# Mutating a nanobody against a DUF2171 domain protein

The target is a DUF2171 domain-containing protein from a Deltaproteobacteria bacterium.

Target sequence: MDNQDRPAPPAASAPADQFYRGRIVRLSSGRQSGVVQSYSTGREIPFAFAHVVVLGDKRRFDDLHIATEVAYDVSWTSSGLRISVMKILN

Starting nanobody, numbered sequentially along the chain: QVQLQESGGGLVQPGGSLRLSCAASGSISSIHLAGWYRQAPGKQREPVAISAPGGRIWYAEPVKGRFTISRDNAQNKVYLQMNSLKPEDTAVYYCWLLPSGSPDLSWGQGTQVTVSS

Computed backbone of the complex, before any changes:
Amino acid sequence: MDNQDRPAPPAASAPADQFYRGRIVRLSSGRQSGVVQSYSTGREIPFAFAHVVVLGDKRRFDDLHIATEVAYDVSWTSSGLRISVMKILN
Amino acid sequence: QVQLQESGGGLVQPGGSLRLSCAASGSISSIHLAGWYRQAPGKQREPVAISAPGGRIWYAEPVKGRFTISRDNAQNKVYLQMNSLKPEDTAVYYCWLLPSGSPDLSWGQGTQVTVSS
């Protein structure tokens, strides 16, 4: 049984059912910032870690590596589109 | 600036229910993200629930199926309906929100929830 193929939108499911998915493609340790590439659009979306709401048990910048998969959402700011929420998936 | 005030906390027996409210005031055009964190005595603050645009919602595993986040954009309020409460849910609950266009979260003062016989 592969529950990942179910279309039902459960109210309390994993972020993959309700949030966008992508992977870390760049990181800067000095600025604690990086870039997520969207799986669905290929768009590269930057983040400053201090401005991201991080969900789940992995919540530190040091938990991120290149290719780390994340669930995320975005917001527009005065400096452009940014990651606003992230859950580290692996 | 945005000011947040939580209410609806209190003492409740196990199995009971509480509805937390978070009222936002000040200069608000719209809310992008809203959510709740909690902090139990001696523990780190942890995320509980988040409401994102497009009806996207996340819950922490310990509260799934028992808690429901919702919001009233017309009144600039965020709610957390807490059912089937357990002693482990005892904590100070903090509301937070990210206004559209802002890089920074706004946080509330916290409301105490105590689940005890």

Every structure and outcome here comes from computation, and no affinity has been measured.

## I50P

What happens when the nanobody's Ile50, in CDR2, becomes proline? Predicted affinity is lower. Neither the starting design nor this variant can be placed reliably on the target, so the comparison is uncertain and there are no contacts to explain it. The starting design remains the incumbent, the best design so far.

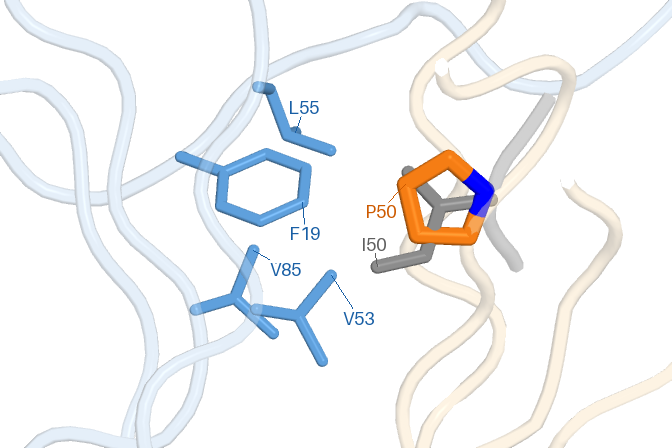
I50P near target Phe19, Val53, Leu55 and Val85, with the old side chain in gray, the new one in orange and target residues in blue. These views use one predicted model apiece and draw its polar contacts as dashes; the discussion ignores those that don't recur across predictions.

## I50Y

How does tyrosine fare at the same position? Predicted affinity is far higher. Where the isoleucine design had no dependable binding mode, Tyr50 rests against the target's Phe19, Leu55 and Val85 and hydrogen-bonds to its Asp73. Tyrosine probably suits this spot because its ring can cover a hydrophobic patch while its hydroxyl reaches the neighboring carboxylate. Isoleucine and proline have neither that reach nor a polar tip. I50Y is carried forward.

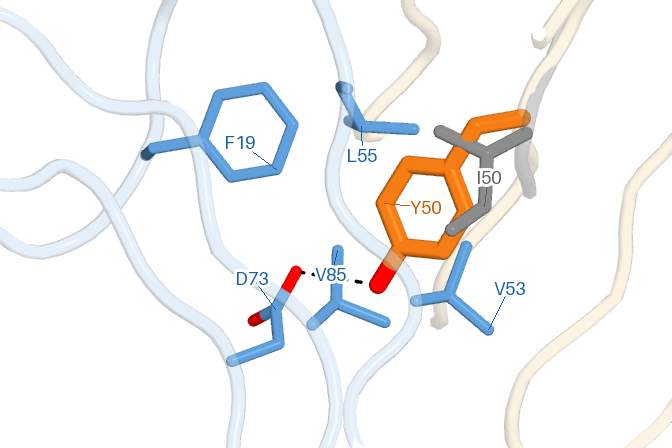
I50Y with target Phe19, Val53, Leu55, Asp73 and Val85.

## L105F

What does replacing Leu105 in CDR3 with phenylalanine do? The mutation is computed to be favorable. Leucine lay against the target's Val53, and phenylalanine keeps that contact while extending to Ser84. The broader ring likely covers more surface without giving up the nonpolar character that suits a valine neighbor. L105F joins the incumbent.

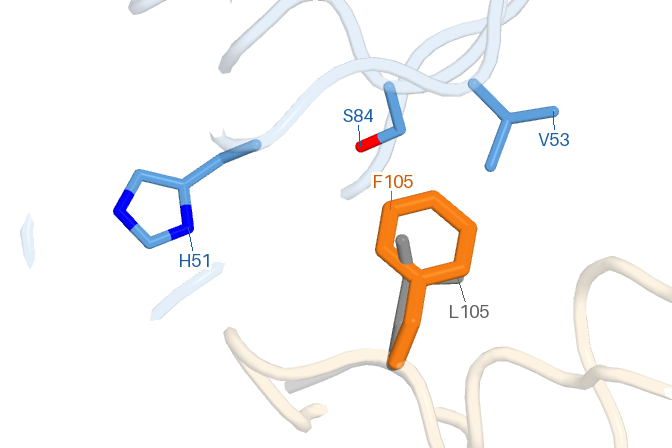
L105F with target His51, Val53 and Ser84.

## H32Y and Y50I

What if His32 in CDR1 becomes tyrosine while Tyr50 returns to isoleucine? Predicted affinity is far lower, and the nanobody no longer docks convincingly. In the incumbent, His32 hydrogen-bonds to the backbone of target Val74 and leans on Ser75, while Tyr50 links the hydrophobic patch to Asp73. Both sets of contacts are disturbed at once, so this variant cannot divide the blame. Neither mutation is kept.

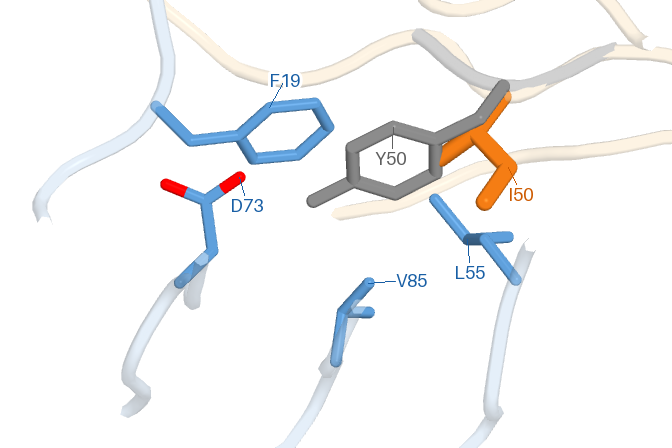
Y50I with target Phe19, Leu55, Asp73 and Val85, the variant overlaid on the earlier design's pose.

## Y50I

And Y50I by itself, with His32 left in place? This is computed to be strongly unfavorable. Without the tyrosine's contacts to target Phe19, Leu55, Val85 and Asp73, the binding mode is again unresolved, even with Phe105 present. The reversion is enough to account for the previous result, which leaves the effect of H32Y unknown. Tyr50 stays.

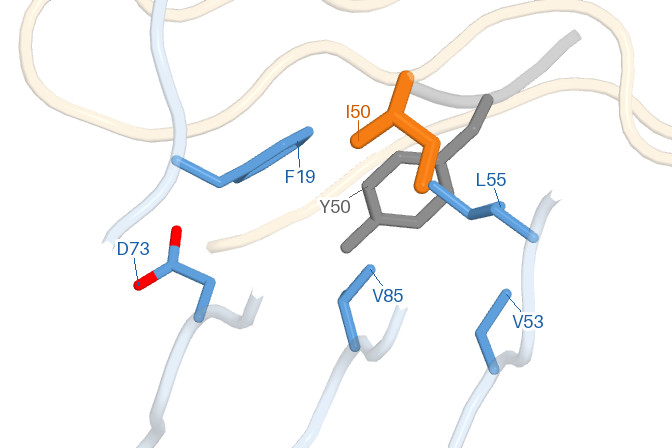
Y50I with target Phe19, Val53, Leu55, Asp73 and Val85.

## A52G and P53S

What comes of changing two CDR2 neighbors, Ala52 to glycine and Pro53 to serine? The pair has higher predicted affinity. Position 52 only grazes the target's Asp73, before and after. Pro53 had no lasting contact, whereas Ser53 hydrogen-bonds to Asp73 through both backbone and side chain. Nearby, the nanobody's Arg56 gains a hydrogen bond to the backbone of target Gln18.

Serine offers a hydroxyl and a backbone NH, both missing from proline and both good partners for a carboxylate. Glycine may help the loop settle around them. Neither mutation is tested alone, so they share the credit and both are carried forward.

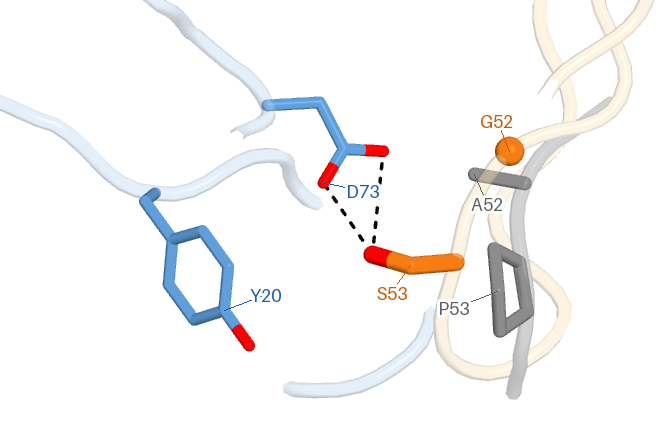
A52G and P53S with target Tyr20 and Asp73.

## S102Y and F105P

How does CDR3 respond to tyrosine in place of Ser102 and proline in place of Phe105? Predicted affinity is lower. Ser102 brushed the target's Arg82, while Tyr102 finds no stable partner. Pro105 only skims target His51 and Val53, where phenylalanine sat firmly against Val53 and Ser84.

The rest of the loop changes too: the nanobody's Asp104 now touches and hydrogen-bonds to His51, but its Pro103 loses a backbone hydrogen bond to Arg82. Losing that bond and the aromatic ring plausibly outweighs the gain, though this variant alone cannot separate the mutations. The incumbent stands.

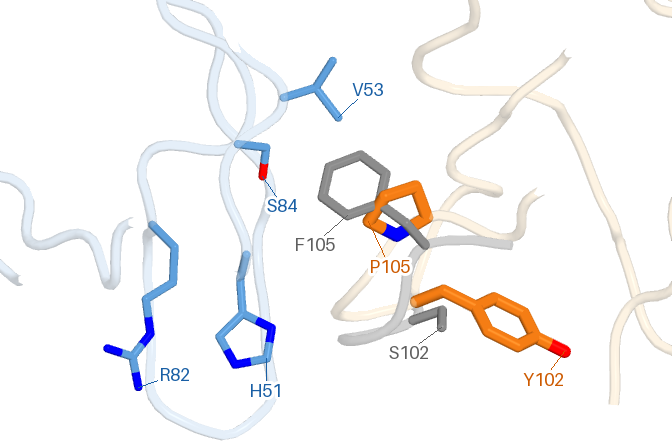
S102Y and F105P with target His51, Val53, Arg82 and Ser84.

## L98W

What about tryptophan in place of Leu98 in CDR3? It is computed to be unfavorable. Leucine made only glancing contact with the target's Ser75, Arg82 and Ser84, and tryptophan presses more fully against Ser75, Thr77 and Ser84. However, the backbone hydrogen bond from the nanobody's Pro103 to Arg82 disappears. The large ring may displace the loop, and covering small polar residues may not repay that cost. Leu98 is retained.

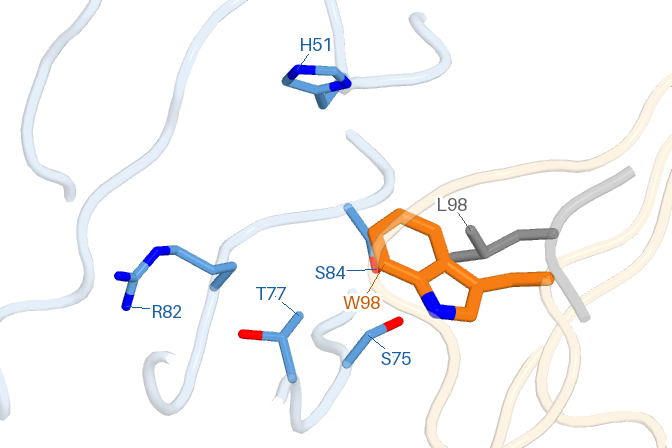
L98W with target His51, Ser75, Thr77, Arg82 and Ser84.

## L98W and P103S

What if L98W is paired with serine in place of Pro103? Predicted affinity is about the same as the incumbent's. Trp98 again lies against target Ser75, Thr77 and Ser84. Position 103 exchanges its bond to Arg82 for contact with Thr77 and hydrogen bonds to the backbone and side chain of Ser78. The nanobody's Asp104 also gains a hydrogen bond to target His51, and Phe105 reaches target Val52.

Set beside L98W alone, this suggests that serine offsets the tryptophan's cost by giving the loop another attachment. With no net gain, neither mutation is adopted.

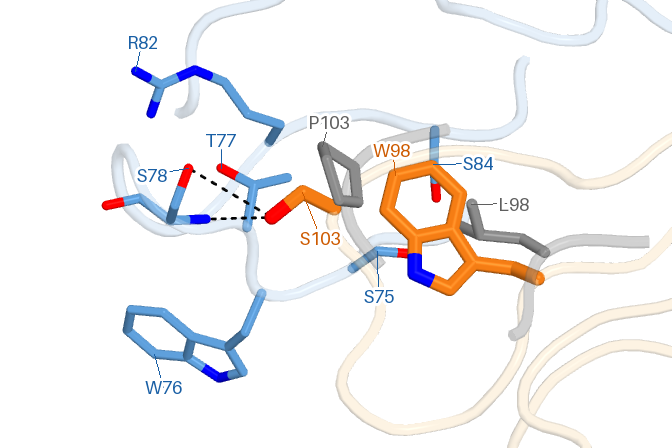
L98W and P103S with target Ser75, Trp76, Thr77, Ser78, Arg82 and Ser84.

## S102Y

What does S102Y do on its own? Predicted affinity is essentially unchanged. Serine's faint contact with target Arg82 goes, and tyrosine forms nothing lasting in its place, so this side chain seems to matter little. That points to F105P as the likely source of the loss when the two were combined. The incumbent keeps Ser102.

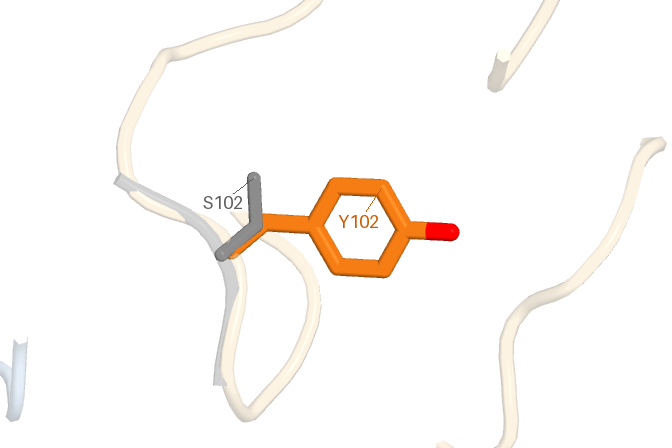
S102Y, with no target residue near enough to be drawn.

## G54R

How does arginine compare with Gly54 in CDR2? The mutation is computed to be roughly neutral. Glycine had no persistent contact, and arginine merely brushes the target's Tyr20. It forms no salt bridge and probably remains mostly in solvent, where its charge adds little. It is not carried forward.

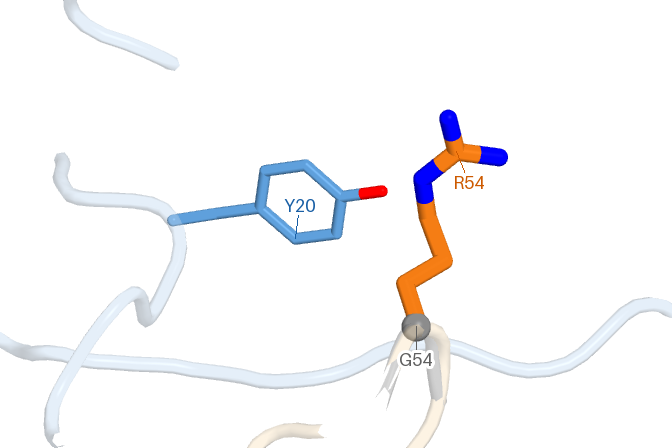
G54R with target Tyr20.

## D104P

What follows from turning Asp104 in CDR3 into proline? The variant has lower predicted affinity. Aspartate touched the target's Arg82 only lightly, and proline makes no consistent contact. The more telling loss may be next door, where Pro103 gives up its backbone hydrogen bond to Arg82. Consecutive prolines restrict the backbone and could hold the loop out of position. Asp104 stays.

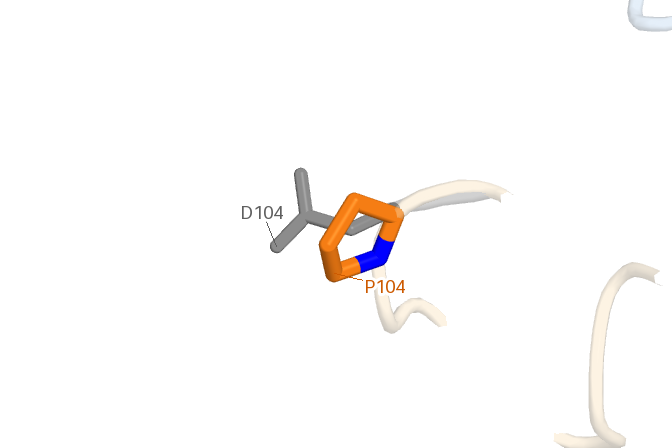
D104P, with no target residue close enough to be shown.

## W58D and L98W

What if Trp58 in CDR2 becomes aspartate, together with L98W? The combination is computed to be unfavorable. Trp58 covered the target's Phe19, Leu55 and Gly56. Asp58 keeps only Phe19 of these, but adds a salt bridge to target Lys87. Trp98 goes beyond leucine's light touches to rest on target His51, Ser75 and Ser84.

The nanobody's Asp104 and Phe105 also gain contact with His51, including a hydrogen bond from Asp104, while Pro103 loses its bond to Arg82 and Phe105 leaves Ser84. Since L98W already lowers predicted affinity alone, the effect of W58D is unclear. The new salt bridge does not rescue the pair, and both are dropped.

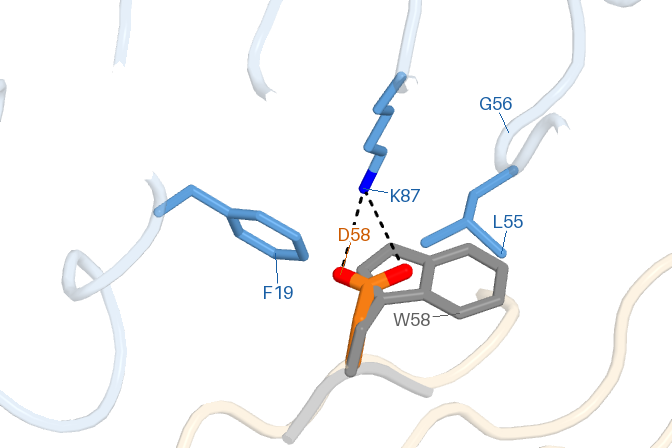
W58D with target Phe19, Leu55, Gly56 and Lys87.

## G52F

What does phenylalanine do in place of Gly52 in CDR2? Predicted affinity is far lower. Glycine was just within reach of target Asp73, but with phenylalanine no trustworthy complex emerges. Alanine and glycine both allow docking, so size is the likely problem: a ring between Tyr50 and Ser53 may crowd their approach to Asp73. Gly52 remains.

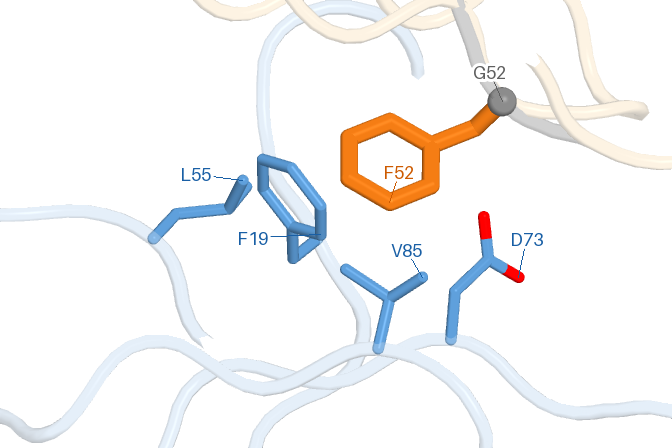
G52F with target Phe19, Leu55, Asp73 and Val85, the variant superimposed on the earlier design's pose.

## Y50I with Gly52 and Ser53 present

How does Y50I fare now that Ser53 also bonds to the target's Asp73? It is computed to be highly unfavorable. Tyrosine's hydrogen bond and its hold on target Phe19, Leu55 and Val85 are removed, and the placement becomes unreliable again. The remodeled CDR2 apparently cannot substitute for this anchor, so Tyr50 is kept.

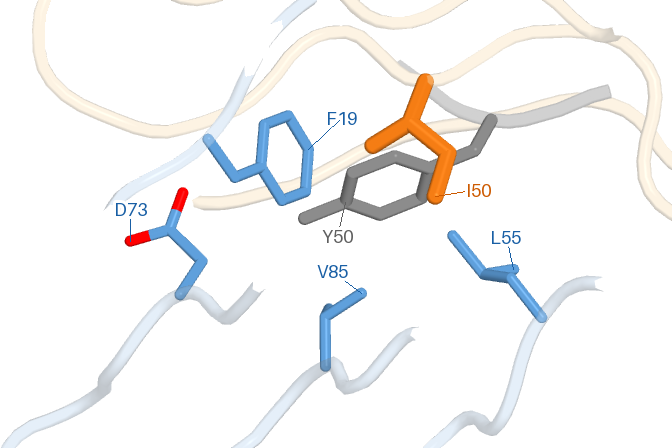
Y50I with target Phe19, Leu55, Asp73 and Val85.

## L33I

What happens when Leu33 in CDR1 is swapped for its isomer, isoleucine? Predicted affinity is lower. Leucine lightly touches the target's Asp73, Val74, Ser84 and Val85, and isoleucine does the same except at Val74. So small a difference does not really explain the result, although branching closer to the backbone might disturb the local fit. The incumbent keeps Leu33.

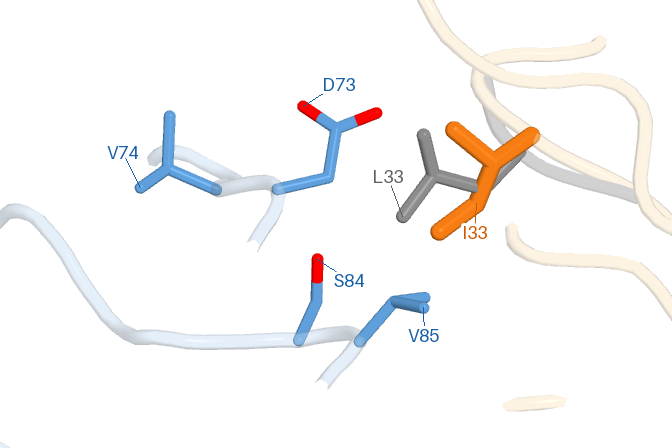
L33I with target Asp73, Val74, Ser84 and Val85.

## The resulting design

The best design carries I50Y, A52G, P53S and L105F. Its predicted affinity is far higher than that of the start, and its interface is modeled with confidence.

Final sequence: QVQLQESGGGLVQPGGSLRLSCAASGSISSIHLAGWYRQAPGKQREPVAYSGSGGRIWYAEPVKGRFTISRDNAQNKVYLQMNSLKPEDTAVYYCWLLPSGSPDFSWGQGTQVTVSS

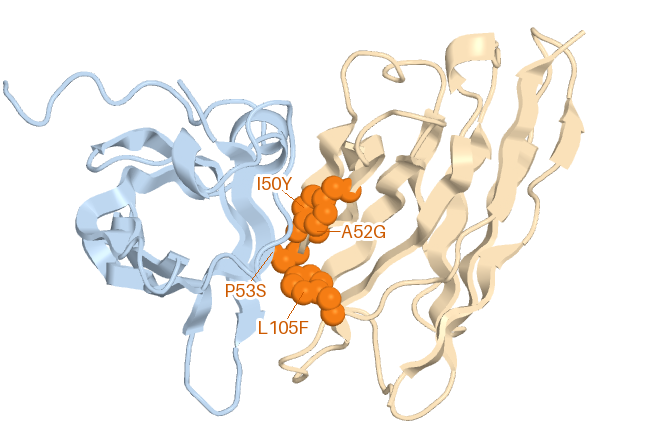
The whole final complex, with the target in pale blue, the nanobody in pale orange and side chains that differ from the start as orange spheres.

## What this target wants from a binder

Above all, the predictions favor tyrosine at nanobody position 50, covering the target's Phe19, Leu55 and Val85 while bonding to Asp73. Beside it they favor a tiny residue at 52 paired with a hydrogen-bond donor such as serine at 53. The nanobody's Trp58 and Arg56 extend this contact around target Phe19, although neither is tested in isolation.

Around the target's Val53, the predictions favor an aromatic ring at nanobody position 105, alongside Trp96 and the framework's Tyr37. Framework Pro47 meets target Leu55 and Arg59, and the backbone of framework Arg45 bonds to Arg59. In CDR1, His32 bonds to the target backbone at Val74, and leucine is preferred to isoleucine at 33. CDR3 does best when Pro103 keeps its backbone bond to target Arg82 or the loop gains replacement bonds, as with Ser103 and target Ser78.

The predictions argue against losing Tyr50, adding bulk at 52, placing proline at 104 and probably 105, and introducing tryptophan at 98 without a compensating change. Larger side chains at 54 and 102 hardly reach the target and bring no computed benefit.